Mutating a nanobody against a toxin-antitoxin translational repressor

The target, the cytotoxic translational repressor of a toxin-antitoxin stability system, has the sequence: MNKINWTSKATKQARKLDRPVRVAIVDAVEQLAEMPDCQNVKALTNHLYGYRLRVGNYRVLFDWDGSIKIVEIQEVRKRDERTY

The starting nanobody is: EVQLVESGGGLVQPGGSLRLSCVGSGRFFDDSILGWYRQAPGQEPEFLARITTYGIKKYADSVKGRFTISRDLAKSTVYLQMDYLKPEDTAVYYCNARSTDTDEEAWGQGTQVTVSS

A model of the two together, with the target as the first chain:
């Protein structure tokens, strides 16, 4: 199982969310311990971060390395309606 | 203000190895995604490798298996070990740091690597 580490940036972004949204995101992020066997995950190409986890109208941008078994949560952002 | 200084470039024969170092100043370094890029004359800068704040590494396909990024946070230093060097690896190599908190970005001055017999 992967260890879930939150960057300072991602933590600050999550703290600004309403509690129900924040709880849903934290719960969804905990499932990334099972990477690569995860739902709602897409690998990103030509991007600073490796992956995106979709949680409702939010996206969790993260990196994962199976060799060291770490998930690193980089950002929590609301989905841009114009690009989806 | 953060500054990055590369060293370790030089002339090396094909098949040889070099280790580049990049020393940073300030706390900015500890909370940054650290990376290496290169640029040959007349070319766009090429991403080579990065290491995240928790140590996740990514490599460009062109260097995967030959180059290794690492860091020593106590010395505020990021390294690029380059093995099995080829003439097409000839370029100026730059280190980069991008703060995960402020998105502030810093670049080094560059160090020349020349691979020639």
């Amino acid at each position: 199982m992967n260890k879930i580490n939150w960057t300072s940036k991602a933590t600050k972004q999550a703290r600004k969310l309403d509690r129900p949204v924040r709880v849903a995101i934290v719960d969804a992020v905990e499932q990334l311990a099972e990477m690569p066997d995860c739902q709602n995950v897409k690998a990103l190409t030509n991007h600073l971060y490796g992956y995106r986890l979709r949680v409702g109208n939010y996206r969790v941008l993260f990196d994962w390395d199976g060799s060291i078994k770490i998930v690193e949560i980089q950002e929590v952002r609301k989905r841009d309606e114009r690009t989806y | 203000e953060v500054q990055l200084v590369e060293s370790g470039g030089g002339l090396v024969q094909p098949g040889g190895s070099l280790r580049l170092s990049c020393v940073g100043s300030g706390r900015f370094f500890d909370d940054s995604i650290l990376g290496w890029y290169r640029q040959a004359p007349g070319q766009e800068p090429e991403f080579l490798a990065r290491i995240t704040t928790y140590g996740i590494k990514k490599y460009a396909d062109s260097v995967k298996g030959r180059f290794t990024i690492s860091r020593d946070l106590a010395k505020s230093t990021v390294y690029l070990q380059m093995d099995y060097l080829k003439p097409e690896d000839t370029a100026v190599y730059y280190c980069n740091a991008r703060s995960t908190d402020t998105d502030e970005e810093a670049w080094g001055q560059g160090t020349q690597v020349t691979v020639s017999s």

The site comprises the target's helical residues Ser8, Lys9 and Lys12, a loop stretch from Leu44 to Tyr49, and a largely strand-built surface including Asn5, Asp63, Trp64, Asp65, Ile70 and Glu72. Numbering is sequential along each chain and follows no antibody scheme. Nothing here has been assayed, and all structures and effects on binding are model predictions.

Each round mutates the template, meaning the best design so far. Initially this is the starting nanobody, for which the model finds no reliable binding position.

Round 1 tests p.Tyr54Asn in CDR2, and computed binding goes down. A small amide replaces an aromatic ring, but neither design docks reliably, so no contact explains the loss.

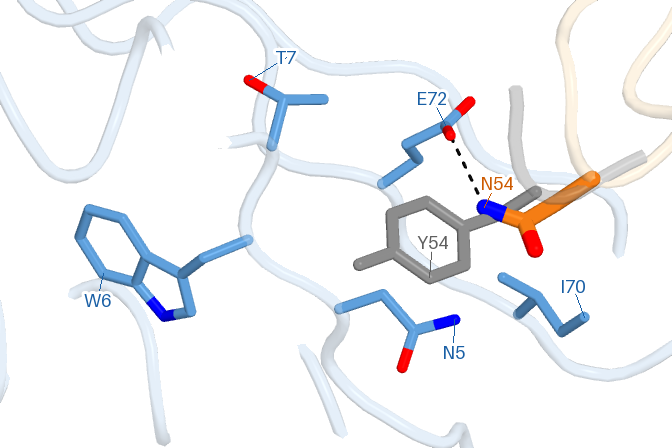
Binder p.Tyr54Asn beside target Asn5, Ile70 and Glu72, with the old side chain gray, the new one orange and target residues blue. Each close-up shows one of several predicted models, with close polar atoms joined by dashes; the text counts only contacts that most of the models share.

Round 2 combines p.Tyr54Ala/p.Lys58Arg/p.Arg98Leu across CDR2 and CDR3, and predicted affinity is lower. Placement remains uncertain, and the three effects cannot be separated.

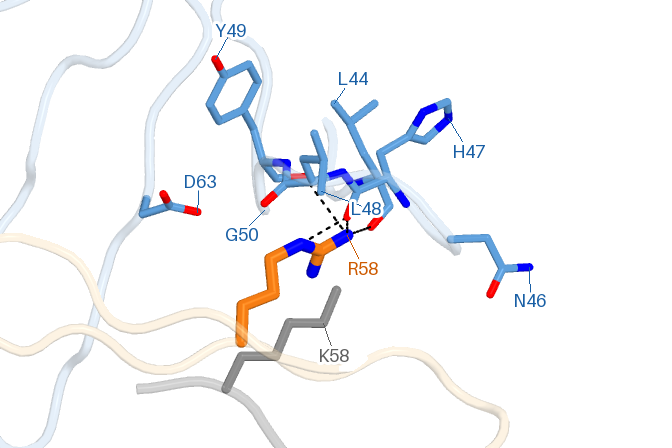
Binder p.Lys58Arg with target Leu44, His47 and Tyr49.

With p.Thr52Lys in round 3, computed binding falls. A long, charged side chain replaces a short hydroxyl-bearing one in CDR2, without settling the nanobody's position.

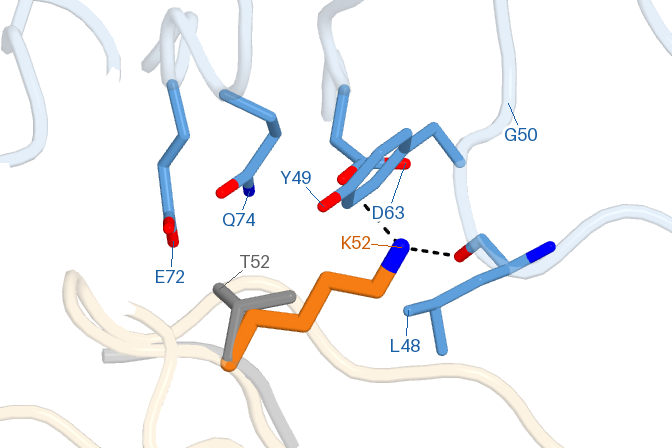
Binder p.Thr52Lys with target Asp63, Glu72 and Gln74.

Round 4 introduces p.Thr100Val in CDR3, leaving predicted affinity essentially unchanged. Contacts do emerge: Val100 rests against target Thr7 and forms a backbone-to-backbone hydrogen bond with target Lys9. They bring no clear gain, and the template stays.

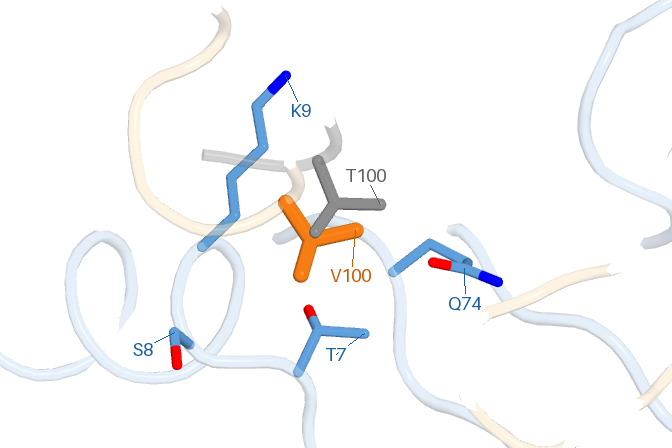
Binder p.Thr100Val with target Thr7, Ser8 and Lys9.

In round 5, p.Thr52Ser lowers predicted affinity. Serine keeps the hydroxyl and drops the methyl group, but with no dependable complex the cause is unclear.

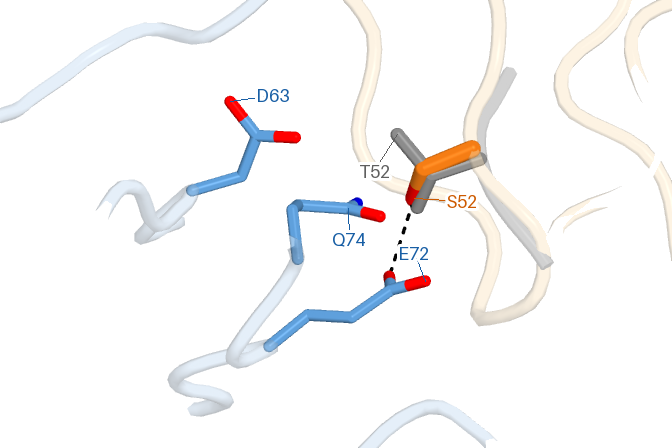
Binder p.Thr52Ser with target Asp63, Glu72 and Gln74.

Round 6 applies p.Arg50Met/p.Thr53Phe/p.Tyr54His, and computed binding goes down. CDR2 loses a positive charge and gains a ring, while its placement stays unresolved.

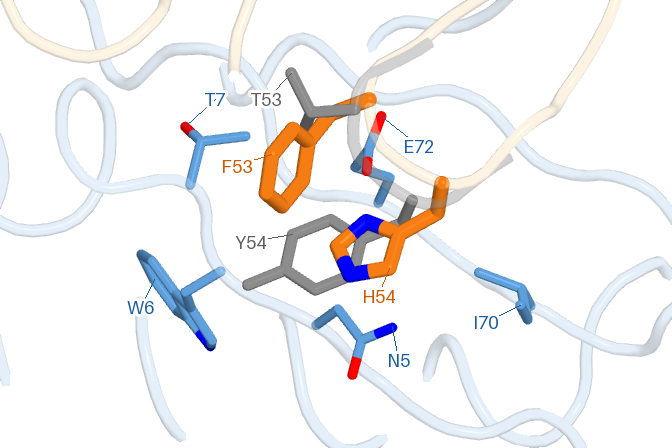
Binder p.Thr53Phe/p.Tyr54His with target Asn5, Trp6 and Glu72.

Round 7 tries p.Thr100Ser, and computed binding goes up. The nanobody now adopts a defined position, although Ser100 only grazes target Lys9. Threonine and valine both branch close to the backbone, so the smaller, unbranched serine may let CDR3 settle more easily. This design becomes the template.

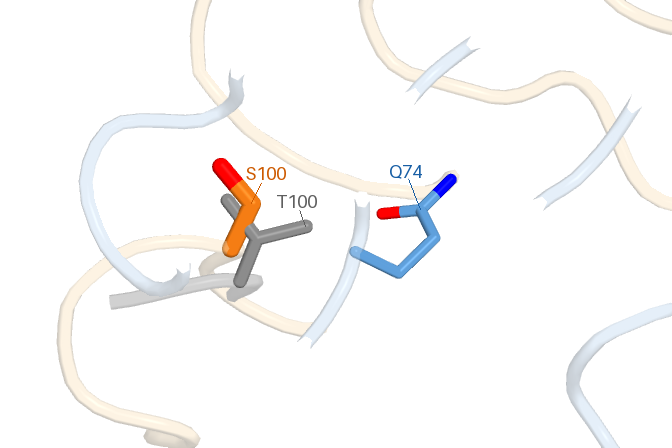
Binder p.Thr100Ser with target Gln74.

For p.Ile56Leu in round 8, predicted affinity is lower. In the template, CDR2 residue Ile56 lies against target Asp63, Trp64, Asp65 and Ile70; with leucine the complex becomes uncertain. The two are equally large and similarly hydrophobic, which suggests that shape matters in this version of the loop.

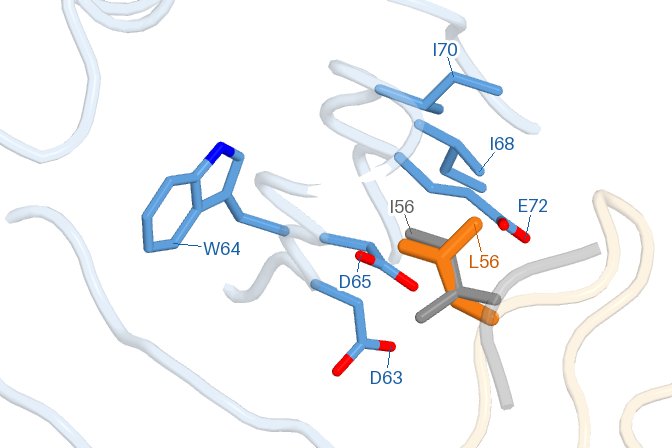
Binder p.Ile56Leu with target Asp63, Trp64, Asp65 and Ile70.

Round 9 brings p.Thr53Arg/p.Tyr54Leu/p.Ile56Asn, and predicted affinity is higher. Thr53 had a backbone hydrogen bond to target Glu72, whereas Arg53 forms a salt bridge with it. Leu54 packs against target Ile70 and Glu72, giving up the tyrosine's contact with Asn5 and its hydrogen bonds to Glu72 and the Trp6 backbone. Asn56 trades isoleucine's packing for a hydrogen bond to target Asp65.

The nanobody also shifts. Its Ile33 in CDR1 meets target Tyr49, and its framework Phe47 meets target Asn46 and His47. Binder Thr52 loses a hydrogen bond to target Glu72, and binder Asp103 a salt bridge to target Lys9. No single mutation can take the credit, and all three enter the template.

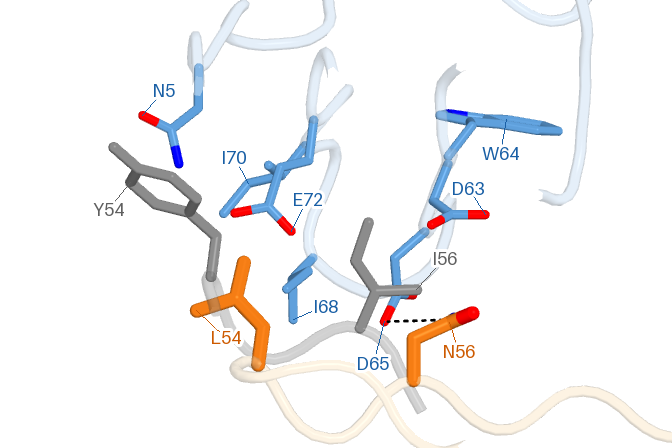
Binder p.Tyr54Leu/p.Ile56Asn with target Asp65, Ile70 and Glu72.

In round 10, p.Asn56Ser/p.Ser100Tyr/p.Asp103Asn sends computed binding sharply down, and no reliable complex remains. In the template, Asn56 bonds to target Asp65, Ser100 bonds to target Lys9 through both backbones, and Asp103 brushes target Lys9 and Gln13. A shorter residue at 56, a bulky ring at 100 or the lost charge at 103 could each contribute.

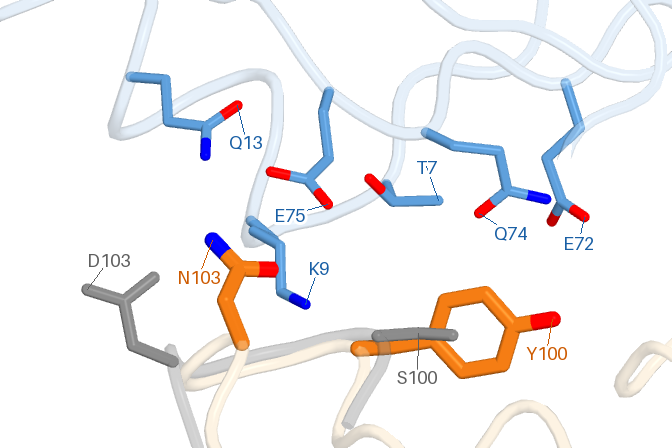
Binder p.Ser100Tyr/p.Asp103Asn, laid onto the template's pose, with target Thr7, Lys9 and Gln13.

Round 11 makes p.Asp101Glu in CDR3, and predicted affinity drops. Asp101 forms a hydrogen bond with target Ser8 and a salt bridge with target Lys12. Glutamate loses both, keeping only the packing against Ser8 and a backbone hydrogen bond to Lys12. The charge is the same, so the extra methylene probably carries the carboxylate out of position.

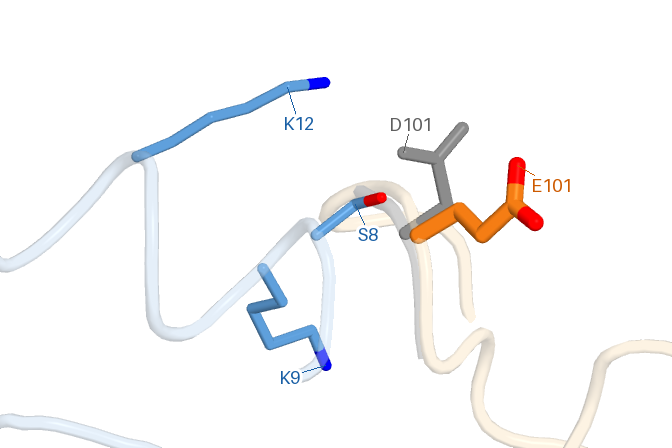
Binder p.Asp101Glu with target Ser8, Lys9 and Lys12.

With p.Asn56Leu in round 12, computed binding rises. The hydrogen bond to target Asp65 gives way to packing against target Asp63, Trp64, Asp65 and Ile68, so covering this patch appears worth more than one polar link. Binder Ile33 also reaches target Leu48, Leu54 reaches target Asn5, and Thr52 regains its bond to target Glu72, while Arg53 loses its salt bridge. Leucine was unfavorable in round 8, but there it replaced isoleucine and had different neighbors at 53 and 54. Leu56 is carried forward.

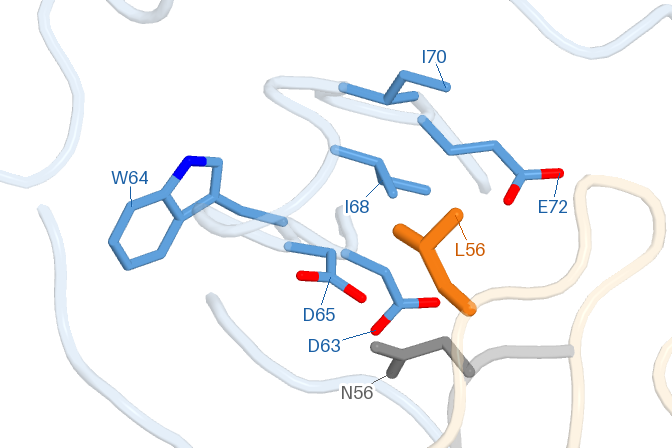
Binder p.Asn56Leu with target Asp63, Trp64, Asp65 and Ile68.

Round 13 tests p.Arg98Val in CDR3, and predicted affinity is higher. Both residues pack against target Leu48, and elsewhere binder Lys58 loses its packing with target His47 and binder Asp61 its backbone bond to target Asn46. The contacts therefore do not explain the gain, though a compact nonpolar group plausibly suits a leucine partner better than a long, charged one. Val98 joins the template.

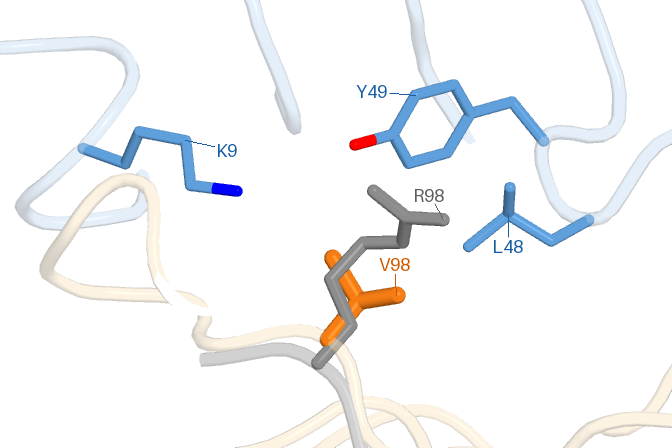
Binder p.Arg98Val with target Lys9, Leu48 and Tyr49.

Round 14 makes p.Lys58Arg alone, and computed binding goes down steeply. Lys58, in CDR2, hydrogen-bonds to the backbone of target Leu44, His47 and Tyr49 and lies against Gly50. With arginine the model can no longer place the nanobody reliably. A compact ammonium group probably fits among these backbone oxygens where a broad, flat guanidinium cannot.

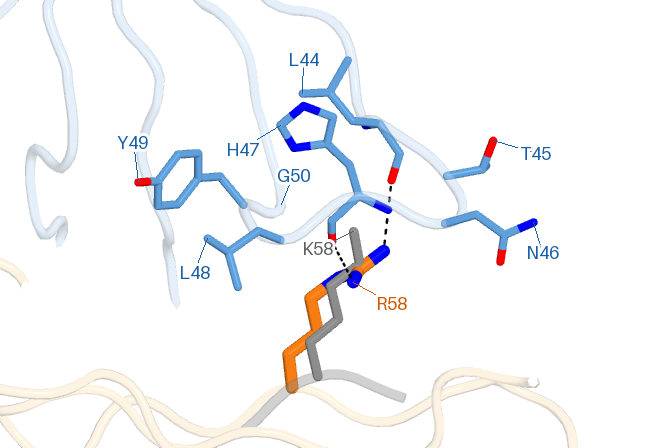
Binder p.Lys58Arg with target Leu44, His47, Tyr49 and Gly50.

For p.Arg50Asn/p.Arg53Ser/p.Leu54Tyr in round 15, predicted affinity is much lower, and the docking turns uncertain. The template's Arg50 packs against target Leu48, hydrogen-bonds to its backbone and forms a salt bridge with target Asp63. Arg53 only skims target Asn5 and Glu72, against which Leu54 packs. Asparagine lacks arginine's reach and charge, making position 50 a likely contributor, but its effect is not isolated.

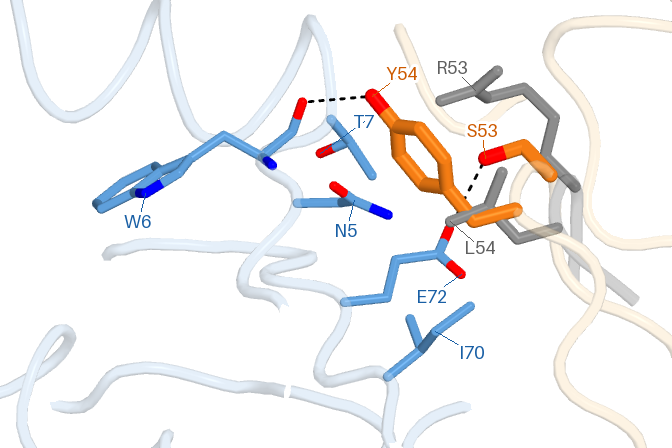
Binder p.Arg53Ser/p.Leu54Tyr with target Asn5, Ile70 and Glu72.

Round 16 uses p.Arg53Ser/p.Leu54Tyr/p.Lys58Arg, and computed binding falls a long way, leaving no dependable complex. Replacing Lys58, with its three backbone partners, had this effect alone, so little can be concluded about positions 53 and 54.

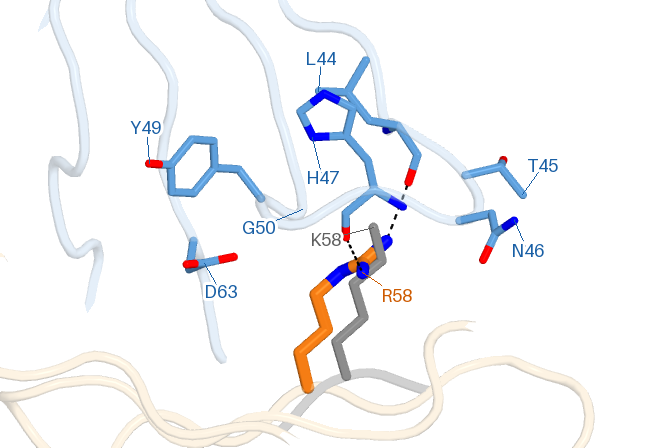
Binder p.Lys58Arg with target Leu44, His47 and Tyr49.

In round 17, p.Ser100Glu gives a far lower predicted affinity. The template's Ser100 sits against target Thr7 and shares a backbone hydrogen bond with target Lys9, while the variant has no settled position. An acid might seem suited to a nearby lysine, but this close approach probably leaves little room for a long, charged side chain.

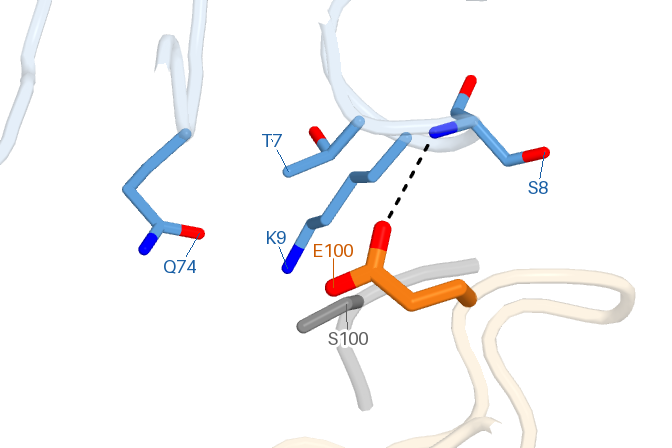
Binder p.Ser100Glu with target Thr7, Ser8 and Lys9.

Round 18 introduces p.Arg53His/p.Leu54Phe/p.Leu56Phe, and computed binding drops heavily. The complex becomes uncertain once rings replace the lightly engaged Arg53 and the two leucines, which cover target Asn5, Glu72 and the patch around Trp64. Crowding is plausible, though no one ring can be blamed.

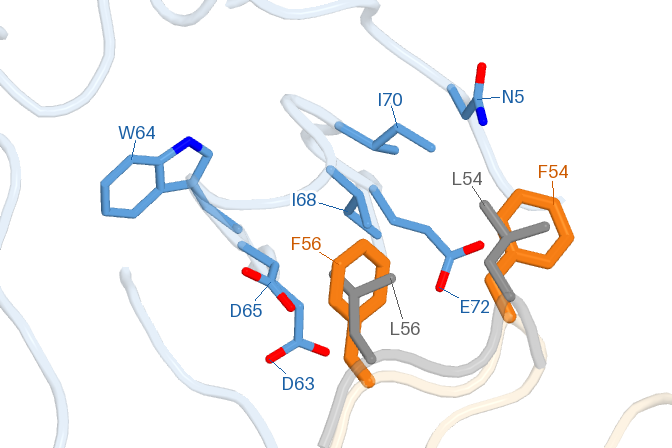
Binder p.Leu54Phe/p.Leu56Phe with target Asn5, Trp64 and Glu72.

The best design overall comes from round 13 and carries p.Thr53Arg/p.Tyr54Leu/p.Ile56Leu/p.Arg98Val/p.Thr100Ser. Its predicted affinity is far higher than that of the start, and its interface is modelled with confidence.

Its sequence is: EVQLVESGGGLVQPGGSLRLSCVGSGRFFDDSILGWYRQAPGQEPEFLARITRLGLKKYADSVKGRFTISRDLAKSTVYLQMDYLKPEDTAVYYCNAVSSDTDEEAWGQGTQVTVSS

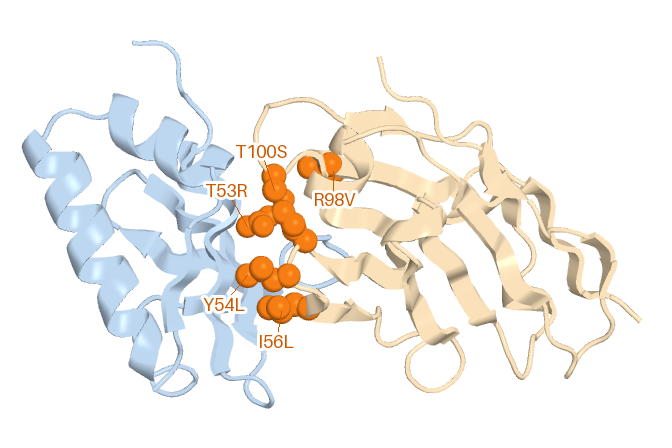
The whole final complex, with the target pale blue, the binder pale orange and side chains that differ from the start as orange spheres.

Against this target, the predictions favor precisely sized polar anchors surrounded by nonpolar packing. Binder Lys58 ties down the backbone of the target's Leu44 to Tyr49 loop, and binder Asp101 engages target Ser8 and Lys12; neither tolerates its closest chemical relative. Binder Arg50 links target Leu48 and Asp63, and Thr52 bonds to target Glu72, although the evidence for these two is less direct. Binder residues 99, 100 and 102 hold target Lys9 through backbone hydrogen bonds, with a small serine preferred at 100.

Around these anchors, binder Ile33, Phe47 and Val98 gather on target Leu48, Leu56 covers the Trp64 patch, and Leu54 lies against target Asn5 and Glu72. The predictions argue against arginine at 58, glutamate at 100 or 101, and loading positions 53, 54 and 56 with rings together. They also suggest judging each side chain alongside its neighbors, since leucine at 56 lowers computed binding in one template and raises it in another.